User: The target is a HEAT repeat domain-containing protein from Heteroscleromorpha.

Target sequence: MCDETISEYIERTYDPSPLRRRRALKELCPCHVRQDIPQIWQRIFQMLGDESGIVRDQALHALGDGSPSHMEAEIVEAAERLYNDPHPDVKKKARRMMNSYRKTGKWNVL

Starting antibody Fv, with the heavy chain (HC) and light chain (LC) each numbered sequentially: VH: EVQLVESGGGLVQPGGSLRLSCAASGFTFSDYWMSWVRQAPGKGLEWVANIGLLSLLTYYLDSLKGRFTISRDNAKNSLYLQMNSLRAEDTAVYYCARADGSGRFGFDPWGQGTLVTVSS VL: DIQMTQSPSSLSASVGDRVTITCRASQGIGSYLAWYQQKPGKAPKLLLYAASSLQSGVPSRFSGSGSGTDFTLTISSLQPEDFATYYCQQSDSSLITFGQGTKVEIK

Computed backbone of the complex, before any changes:
């Protein structure tokens, strides 16, 4: 995974299978996270709008786990937009993130 | 029954100010994004502003930034639009709308609208 | 800004006709597109959201399709109450844009 180029990772996130798109998000390389690569975070934010709830769920998890603190406004917006998501796991995660953020200012509790 | 009722529209001179209100009932107001959308006479729909659940996040049509302020009072189930430095092109029916996911899941319901006329 | 272009701007049709209205986004918006019906003097009414999800209480003759940039609203058999103006709306971001509208008139 760390040998994977940014372009190769992005290509996996466009797979026609929602299970493979979800897997791409689960397999996000820690070295890409630590490098704060804008294209990766931008793609993950886009995936919060994926047609599949399991992909939206995993994208929200990835944002909650590893997103940089300078993206606070974007993350709070994402959680607020998903607050009533029709997928129950997405809704539950978004509400947990917002409740934690309201109490402590932290969203990485998923 | 979910309801949104706008008020505060009227006739105002250019450069004037007006504050619109929207009273919400029949749902948990604090769980939803809210929006203002306007429609000039004979024209299409134009989004004005969105506000998030806790008033932390506000978004505006770029041309309205600095003149219009969206706000909400969750204890009163009310949405507001403060309009300053009004111009003739701001003449429109202003609708309050519930904007789940900031409109991602559509605007539903809409109020019946309140007319704002900016004229000399 | 994401621009939404509807086509056609207006159309004439008869009761029973199949009507198709298209909406094109200037950039990809996934499936986050809504359709509205508006009659003169009334507020818009939500028909569909997420491109193809039918709002509760909306007749099944209304359907939607598309993803990315190209979207379609279809009325399978036009009824007298369907003569109205139809708008699309994108919500891929918290900055919302509407299409310019499509007026469906009686032939």
């Amino acid at each position: 995974m760390c040998d994977e180029t940014i372009s190769e990772y992005i290509e996996r996130t466009y797979d026609p299978s929602p299970l493979r798109r979800r897997r791409a998000l689960k397999e996000l390389c820690p070295c890409h996270v630590r490098q704060d690569i804008p294209q990766i975070w931008q793609r993950i934010f886009q995936m919060l709008g994926d047609e599949s709830g399991i992909v939206r769920d995993q994208a929200l998890h990835a944002l909650g786990d590893g997103s940089p603190s300078h993206m606070e406004a974007e993350i709070v917006e994402a959680a607020e937009r998903l607050y009533n998501d029709p997928h129950p796991d997405v809704k539950k995660k978004a509400r947990r993130m917002m409740n934690s953020y309201r109490k402590t200012g932290k969203w990485n509790v998923l | 029954e979910v309801q949104l009722v706008e008020s505060g529209g009227g006739l105002v001179q250019p450069g004037g100010s007006l504050r619109l209100s929207c009273a919400a009932s029949g749902f948990t107001f604090s769980d939803y994004w809210m929006s203002w959308v306007r429609q000039a006479p004979g024209k299409g729909l134009e989004w004005v502003a969105n506000i998030g659940l806790l008033s932390l996040l506000t978004y505006y049509l770029d041309s309205l930034k600095g003149r219009f302020t969206i706000s909400r009072d969750n204890a009163k189930n009310s949405l507001y639009l403060q309009m300053n430095s009004l111009r003739a092109e701001d003449t429109a029916v202003y609708y309050c709308a519930r904007a789940d996911g900031s409109g991602r899941f559509g605007f539903d319901p809409w109020g019946q609208g309140t007319l704002v006329t900016v004229s000399s | 800004d994401i621009q939404m272009t509807q086509s056609p701007s207006s159309l004439s049709a008869s009761v029973g006709d199949r009507v198709t209205i298209t909406c094109r986004a200037s950039q990809g918006i996934g499936s986050y597109l809504a359709w509205y019906q508006q009659k003169p003097g009334k507020a818009p009414k939500l028909l569909l959201y997420a491109a193809s999800s039918l709002q509760s209480g909306v007749p099944s003759r209304f359907s939607g399709s598309g993803s990315g940039t190209d979207f379609t609203l279809t009325i399978s058999s036009l009824q007298p109450e369907d003569f109205a103006t139809y708008y699309c709306q994108q919500s891929d971001s918290s900055l919302i844009t509407f299409g310019q509208g499509t007026k469906v008139e009686i032939k």

Advisor: All structures and binding outcomes here are computed predictions of interface quality, with no experiments behind them.

User: What happens in the first trial, LC Ser31 to Arg?

Advisor: It is predicted to impair binding, so the starting design remains the baseline. LC Ser31, in CDR-L1, only grazes target Glu51. An arginine might be expected to pair with that carboxylate, but the variant has no reliable pose, and the contacts do not reveal why.

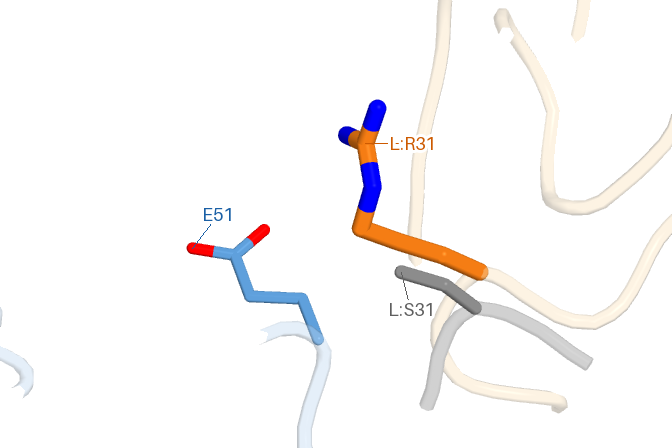
LC Ser31 to Arg near target Glu51, with the old side chain in gray, the new one in orange and target residues in blue. Dashes in these pictures mark polar contacts in a single prediction; a bond that most other predictions lack is treated as absent in the text.

User: What about HC Gly101 to Ser together with LC Tyr32 to Trp?

Advisor: The pair is predicted to impair binding and is dropped. In the baseline, HC Gly101 in CDR-H3 makes a backbone hydrogen bond to target Arg81, while LC Tyr32 in CDR-L1 rests against target Gly49 and hydrogen bonds to its backbone. The variant cannot be placed with confidence, and this trial alone cannot say which substitution is responsible.

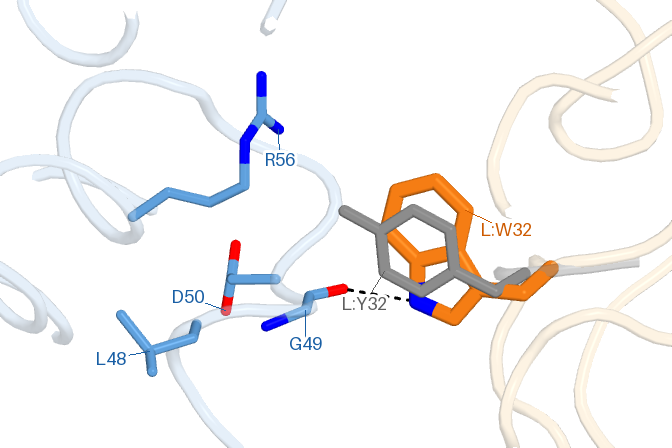
LC Tyr32 to Trp, with target Leu48, Gly49, Asp50 and Arg56.

User: And HC Gly101 to Gln on its own?

Advisor: This too is predicted to impair binding, and the baseline stands. No dependable pose emerges. Glutamine could in principle make the same backbone hydrogen bond to target Arg81, so the likelier problem is that a side chain crowds the site or disfavors a loop shape that glycine allows.

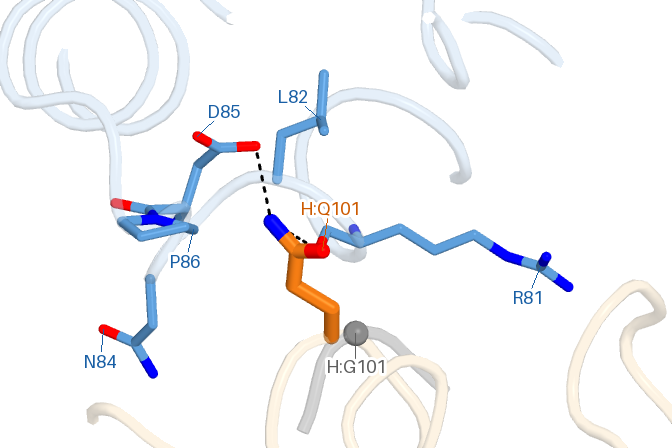
HC Gly101 to Gln, with target Arg81, Leu82, Asn84, Asp85 and Pro86.

User: How does HC Ser102 to Gly fare?

Advisor: It is predicted to improve binding and becomes the baseline. The serine, in CDR-H3, hydrogen bonds to target Arg81 and packs against it, whereas glycine hardly reaches it. Two other hydrogen bonds also go, from HC Arg104 to the backbone of target Leu48 and from the backbone of LC Asp92 to target Arg81. In exchange, HC Tyr32 now packs against target Asn84. That tally does not explain the gain, though a more flexible loop may settle better around Arg81.

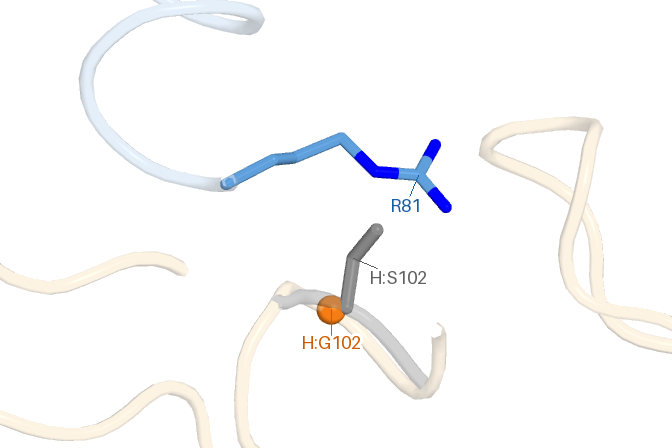
HC Ser102 to Gly beside target Arg81.

User: What comes of HC Arg104 to Ser with LC Ser93 to Arg?

Advisor: Predicted binding is essentially unchanged, so neither is kept. HC Arg104, in CDR-H3, lies against target Arg81, putting two positive charges close together, and serine replaces that contact with a hydrogen bond. In CDR-L3, LC Arg93 makes a backbone hydrogen bond to the same Arg81, which the old serine only brushes. However, HC Gly101 loses its own bond to Arg81, so the gains and the loss may cancel.

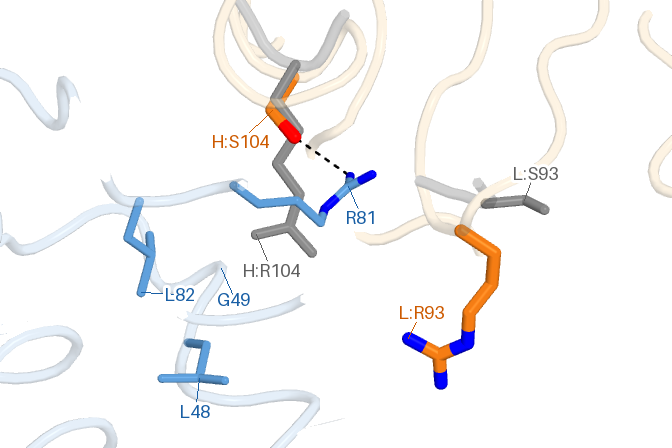
HC Arg104 to Ser and LC Ser93 to Arg, with target Leu48, Gly49, Arg81 and Leu82.

User: Take HC Leu53 to Phe with LC Ser91 to Pro. What is the result?

Advisor: Together they are predicted to impair binding severely, and both are discarded. HC Leu53, in CDR-H2, packs against target Glu80 and Tyr83 and makes a backbone hydrogen bond to Glu80. LC Ser91, in CDR-L3, makes one to target Arg81. The variant has no trustworthy pose. Phenylalanine may be too bulky, or proline may distort its loop, but the two effects cannot be separated.

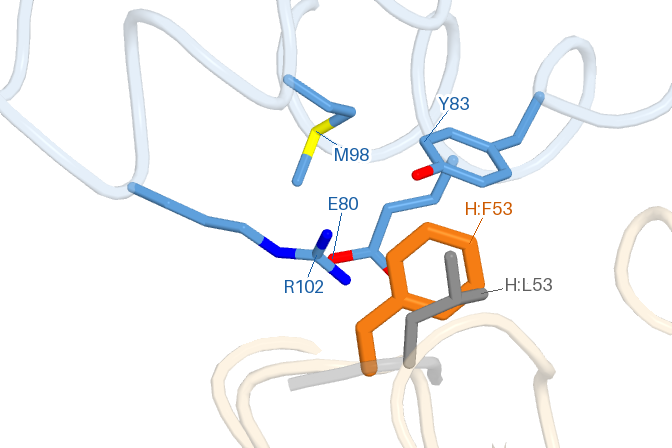
HC Leu53 to Phe, with target Glu80, Tyr83, Met98 and Arg102.

User: What if HC Gly101 to Ser is combined with HC Arg104 to Ser?

Advisor: The combination is predicted to impair binding greatly, leaving the baseline as it is. Both original residues contact target Arg81, Gly101 through its backbone and Arg104 by packing, and the variant cannot be positioned reliably. Ser104 was tolerated in an earlier pair, while each replacement of Gly101 has fared poorly, so suspicion falls on losing the glycine.

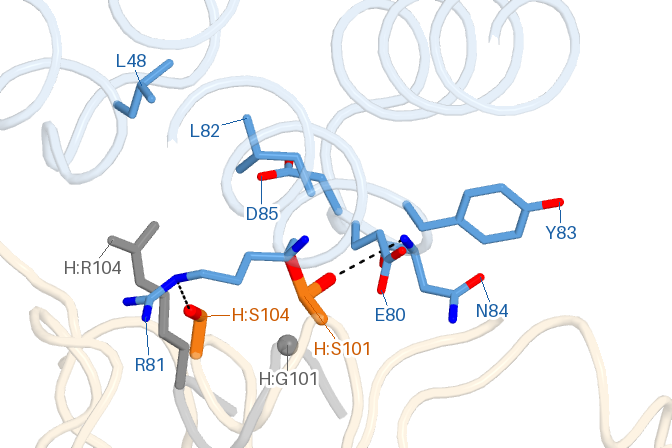
HC Gly101 to Ser and HC Arg104 to Ser, with target Leu48 and the stretch from Glu80 to Asp85.

User: What does LC Tyr32 to Trp do by itself?

Advisor: The substitution is predicted to improve binding and is carried forward. Like tyrosine, tryptophan packs against target Gly49 and hydrogen bonds to its backbone. Glycine leaves the main chain exposed, which plausibly suits a broader ring that can still donate a hydrogen bond. Two bonds also return, HC Arg104 to the backbone of target Leu48 and the backbone of LC Asp92 to target Arg81. This points to HC Ser101 as the trouble in the second trial, although the baseline has changed since then.

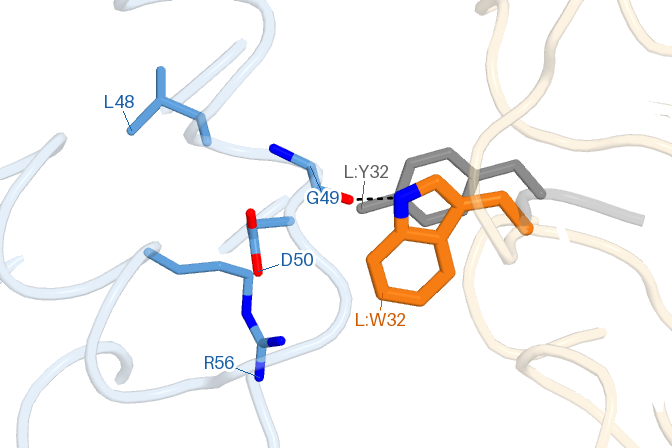
LC Tyr32 to Trp, with target Leu48, Gly49, Asp50 and Arg56.

User: How about HC Asp31 to Leu with LC Ser94 to Tyr?

Advisor: They are predicted to impair binding sharply and are not adopted. HC Asp31, in CDR-H1, packs against target Tyr83, makes a backbone hydrogen bond to Asn84 and forms a salt bridge with Arg95. LC Ser94, in CDR-L3, hydrogen bonds to target Glu77. Leucine cannot form the salt bridge, and tyrosine may not fit where serine does, but with no credible pose neither can be singled out.

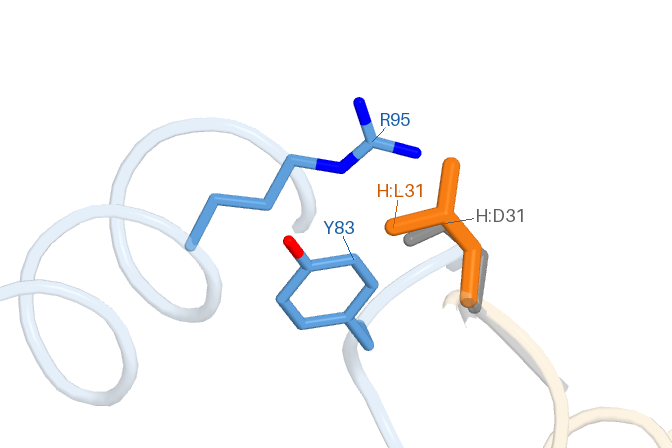
HC Asp31 to Leu, with target Tyr83 and Arg95.

User: And HC Asp31 to Tyr with LC Ser91 to Thr?

Advisor: Binding is predicted to stay about level, so the baseline holds. HC Tyr31 keeps the packing on target Tyr83 and the backbone hydrogen bond to Asn84. It gives up the salt bridge and packs against Arg95 instead, a reasonable trade since aromatic rings often sit well against arginine. LC Thr91 preserves the backbone hydrogen bond to target Arg81.

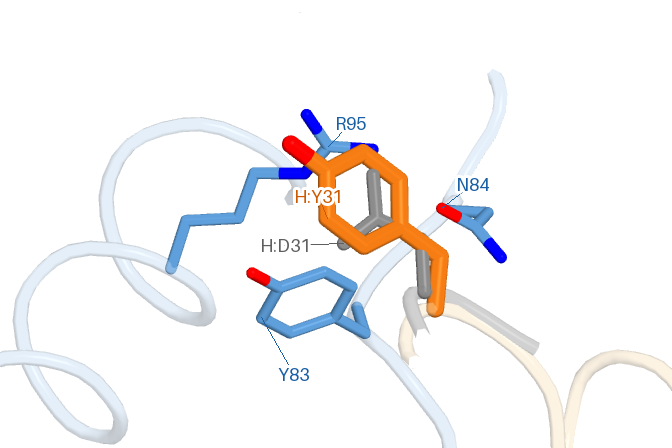
HC Asp31 to Tyr, with target Tyr83, Asn84 and Arg95.

User: What follows from HC Leu57 to Tyr with HC Arg104 to Ile?

Advisor: This pair is predicted to improve binding, and both enter the baseline. HC Leu57, in CDR-H2, packs against Val76, Glu77 and Glu80 on a target helix. Tyrosine keeps those contacts, extends to Ala73 and hydrogen bonds to the backbones of Ala73 and Glu77. HC Ile104 gives up arginine's bond to the backbone of target Leu48, but packs against Arg81 without the like charge.

Elsewhere, HC Leu54 loses contact with target Met98, and LC Ser91 and Asp92 lose their backbone bonds to Arg81. Fuller coverage of the helix and relief of repulsion could each outweigh those losses, but neither substitution is tested alone.

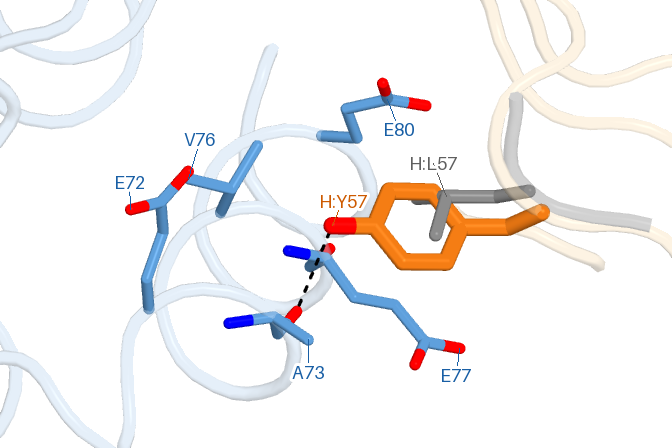
HC Leu57 to Tyr, with target Glu72, Ala73, Val76, Glu77 and Glu80.

User: What is the effect of LC Ser31 to His with LC Ser93 to Arg?

Advisor: The two are predicted to improve binding and are both retained. Where LC Ser31 only skims target Glu51, histidine packs against both Asp50 and Glu51. LC position 93 has no persistent target contact as either serine or arginine. The histidine is therefore the likelier contributor, though it is not isolated. Its compact ring may fit this acidic loop better than the long arginine of the first trial.

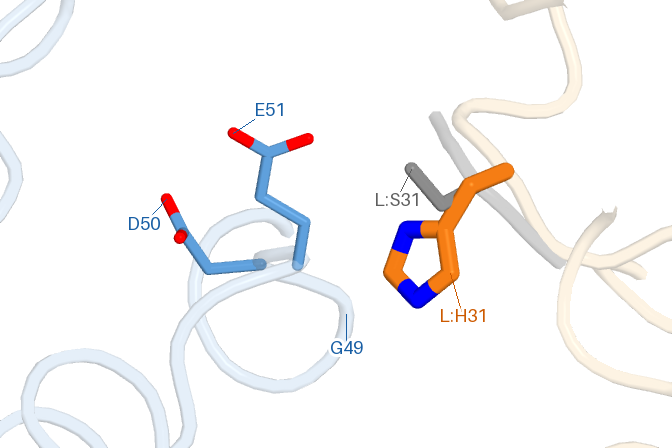
LC Ser31 to His, with target Gly49, Asp50 and Glu51.

User: How does LC Trp32 to Ile turn out?

Advisor: It is predicted to impair binding, so tryptophan stays. Isoleucine packs against target Gln46 and Gly49, but its side chain cannot hydrogen bond to the Gly49 backbone. LC Gly28 and Asp92 gain hydrogen bonds to target Gln46 and HC Ile104 picks up packing on Arg81, while HC Asp100 stops packing against Asn84. The new contacts apparently do not make up for a flat ring with a hydrogen bond donor, which tyrosine and tryptophan both offer.

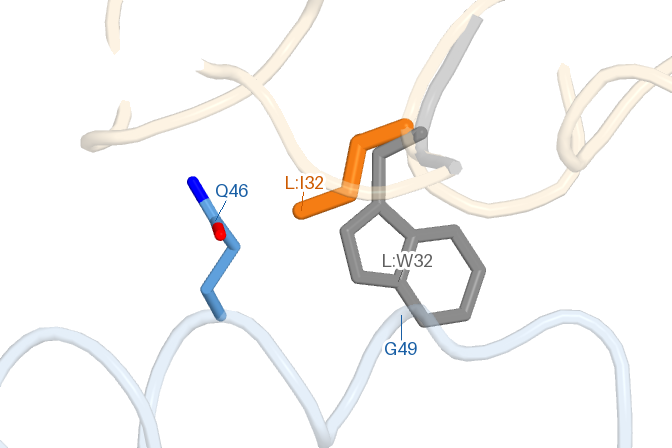
LC Trp32 to Ile near target Gln46 and Gly49, with the old binder laid onto the new pose.

User: What about LC Ser53 to Arg?

Advisor: It makes no appreciable difference to predicted binding and is left out. Neither serine nor arginine at this CDR-L2 position keeps a consistent contact with the target, so the added charge appears to find no partner.

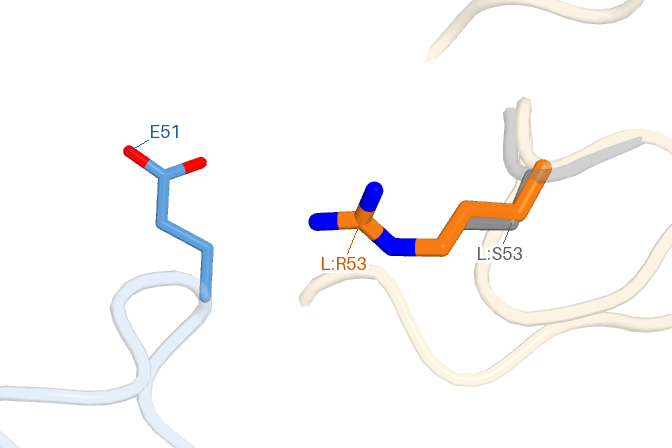
LC Ser53 to Arg, with target Glu51.

User: And HC Asp31 to Thr?

Advisor: A large impairment of binding is predicted, and the aspartate is kept. Its contacts with target Tyr83, Asn84 and Arg95 give way to an uncertain pose. Losing the salt bridge is probably not the whole reason, since tyrosine was tolerated here in a paired substitution. Threonine may fall short because it offers Arg95 neither a negative charge nor a ring.

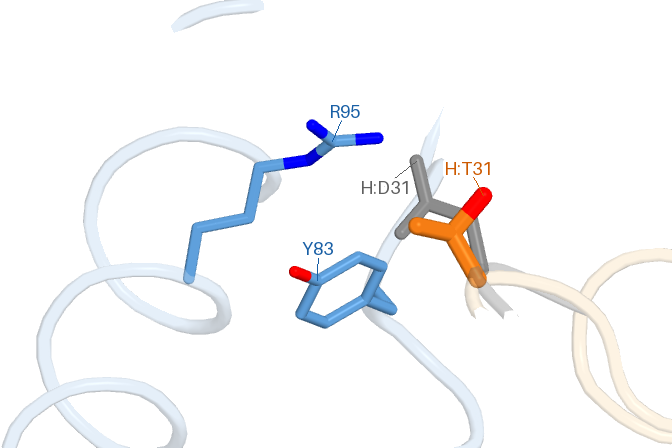
HC Asp31 to Thr near target Tyr83 and Arg95, with the variant laid onto the earlier design's pose.

User: Which design is best overall, and what does this target want from a binder?

Advisor: The best carries HC Ser102 to Gly, Leu57 to Tyr and Arg104 to Ile, along with LC Ser31 to His, Tyr32 to Trp and Ser93 to Arg. It is predicted to bind far better than the starting design, with a confidently modelled interface.

Its sequence: VH: EVQLVESGGGLVQPGGSLRLSCAASGFTFSDYWMSWVRQAPGKGLEWVANIGLLSLYTYYLDSLKGRFTISRDNAKNSLYLQMNSLRAEDTAVYYCARADGGGIFGFDPWGQGTLVTVSS VL: DIQMTQSPSSLSASVGDRVTITCRASQGIGHWLAWYQQKPGKAPKLLLYAASSLQSGVPSRFSGSGSGTDFTLTISSLQPEDFATYYCQQSDRSLITFGQGTKVEIK

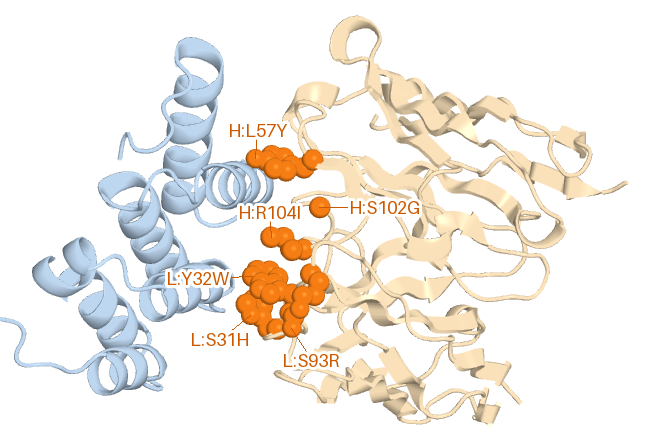
The whole final complex, with the target in pale blue, the binder in pale orange and side chains that differ from the start as orange spheres.

The predictions favor broad coverage of the target helix from Ala73 to Tyr83, with aromatic side chains that both pack and hydrogen bond. HC Trp33, Tyr57 and Tyr59 do this around Glu77 and Glu80, supported by HC Leu53. Near target Arg81, they favor glycine at HC 101 and 102, and possibly an uncharged residue at HC 104. HC Tyr32, Asp100 and Phe105 cover the target loop from Asn84 to Pro86, and HC Leu54 meets Arg102, though none of these is varied.

Target Arg95 is best served by aspartate at HC 31, with tyrosine a possible alternative. On the loop from Gly49 to Glu51, the predictions favor tryptophan at LC 32 and probably histidine at LC 31. They argue against side chains at HC 101, threonine at HC 31, isoleucine at LC 32 and arginine at LC 31. The pairs HC Phe53 with LC Pro91 and HC Leu31 with LC Tyr94 are also disfavored.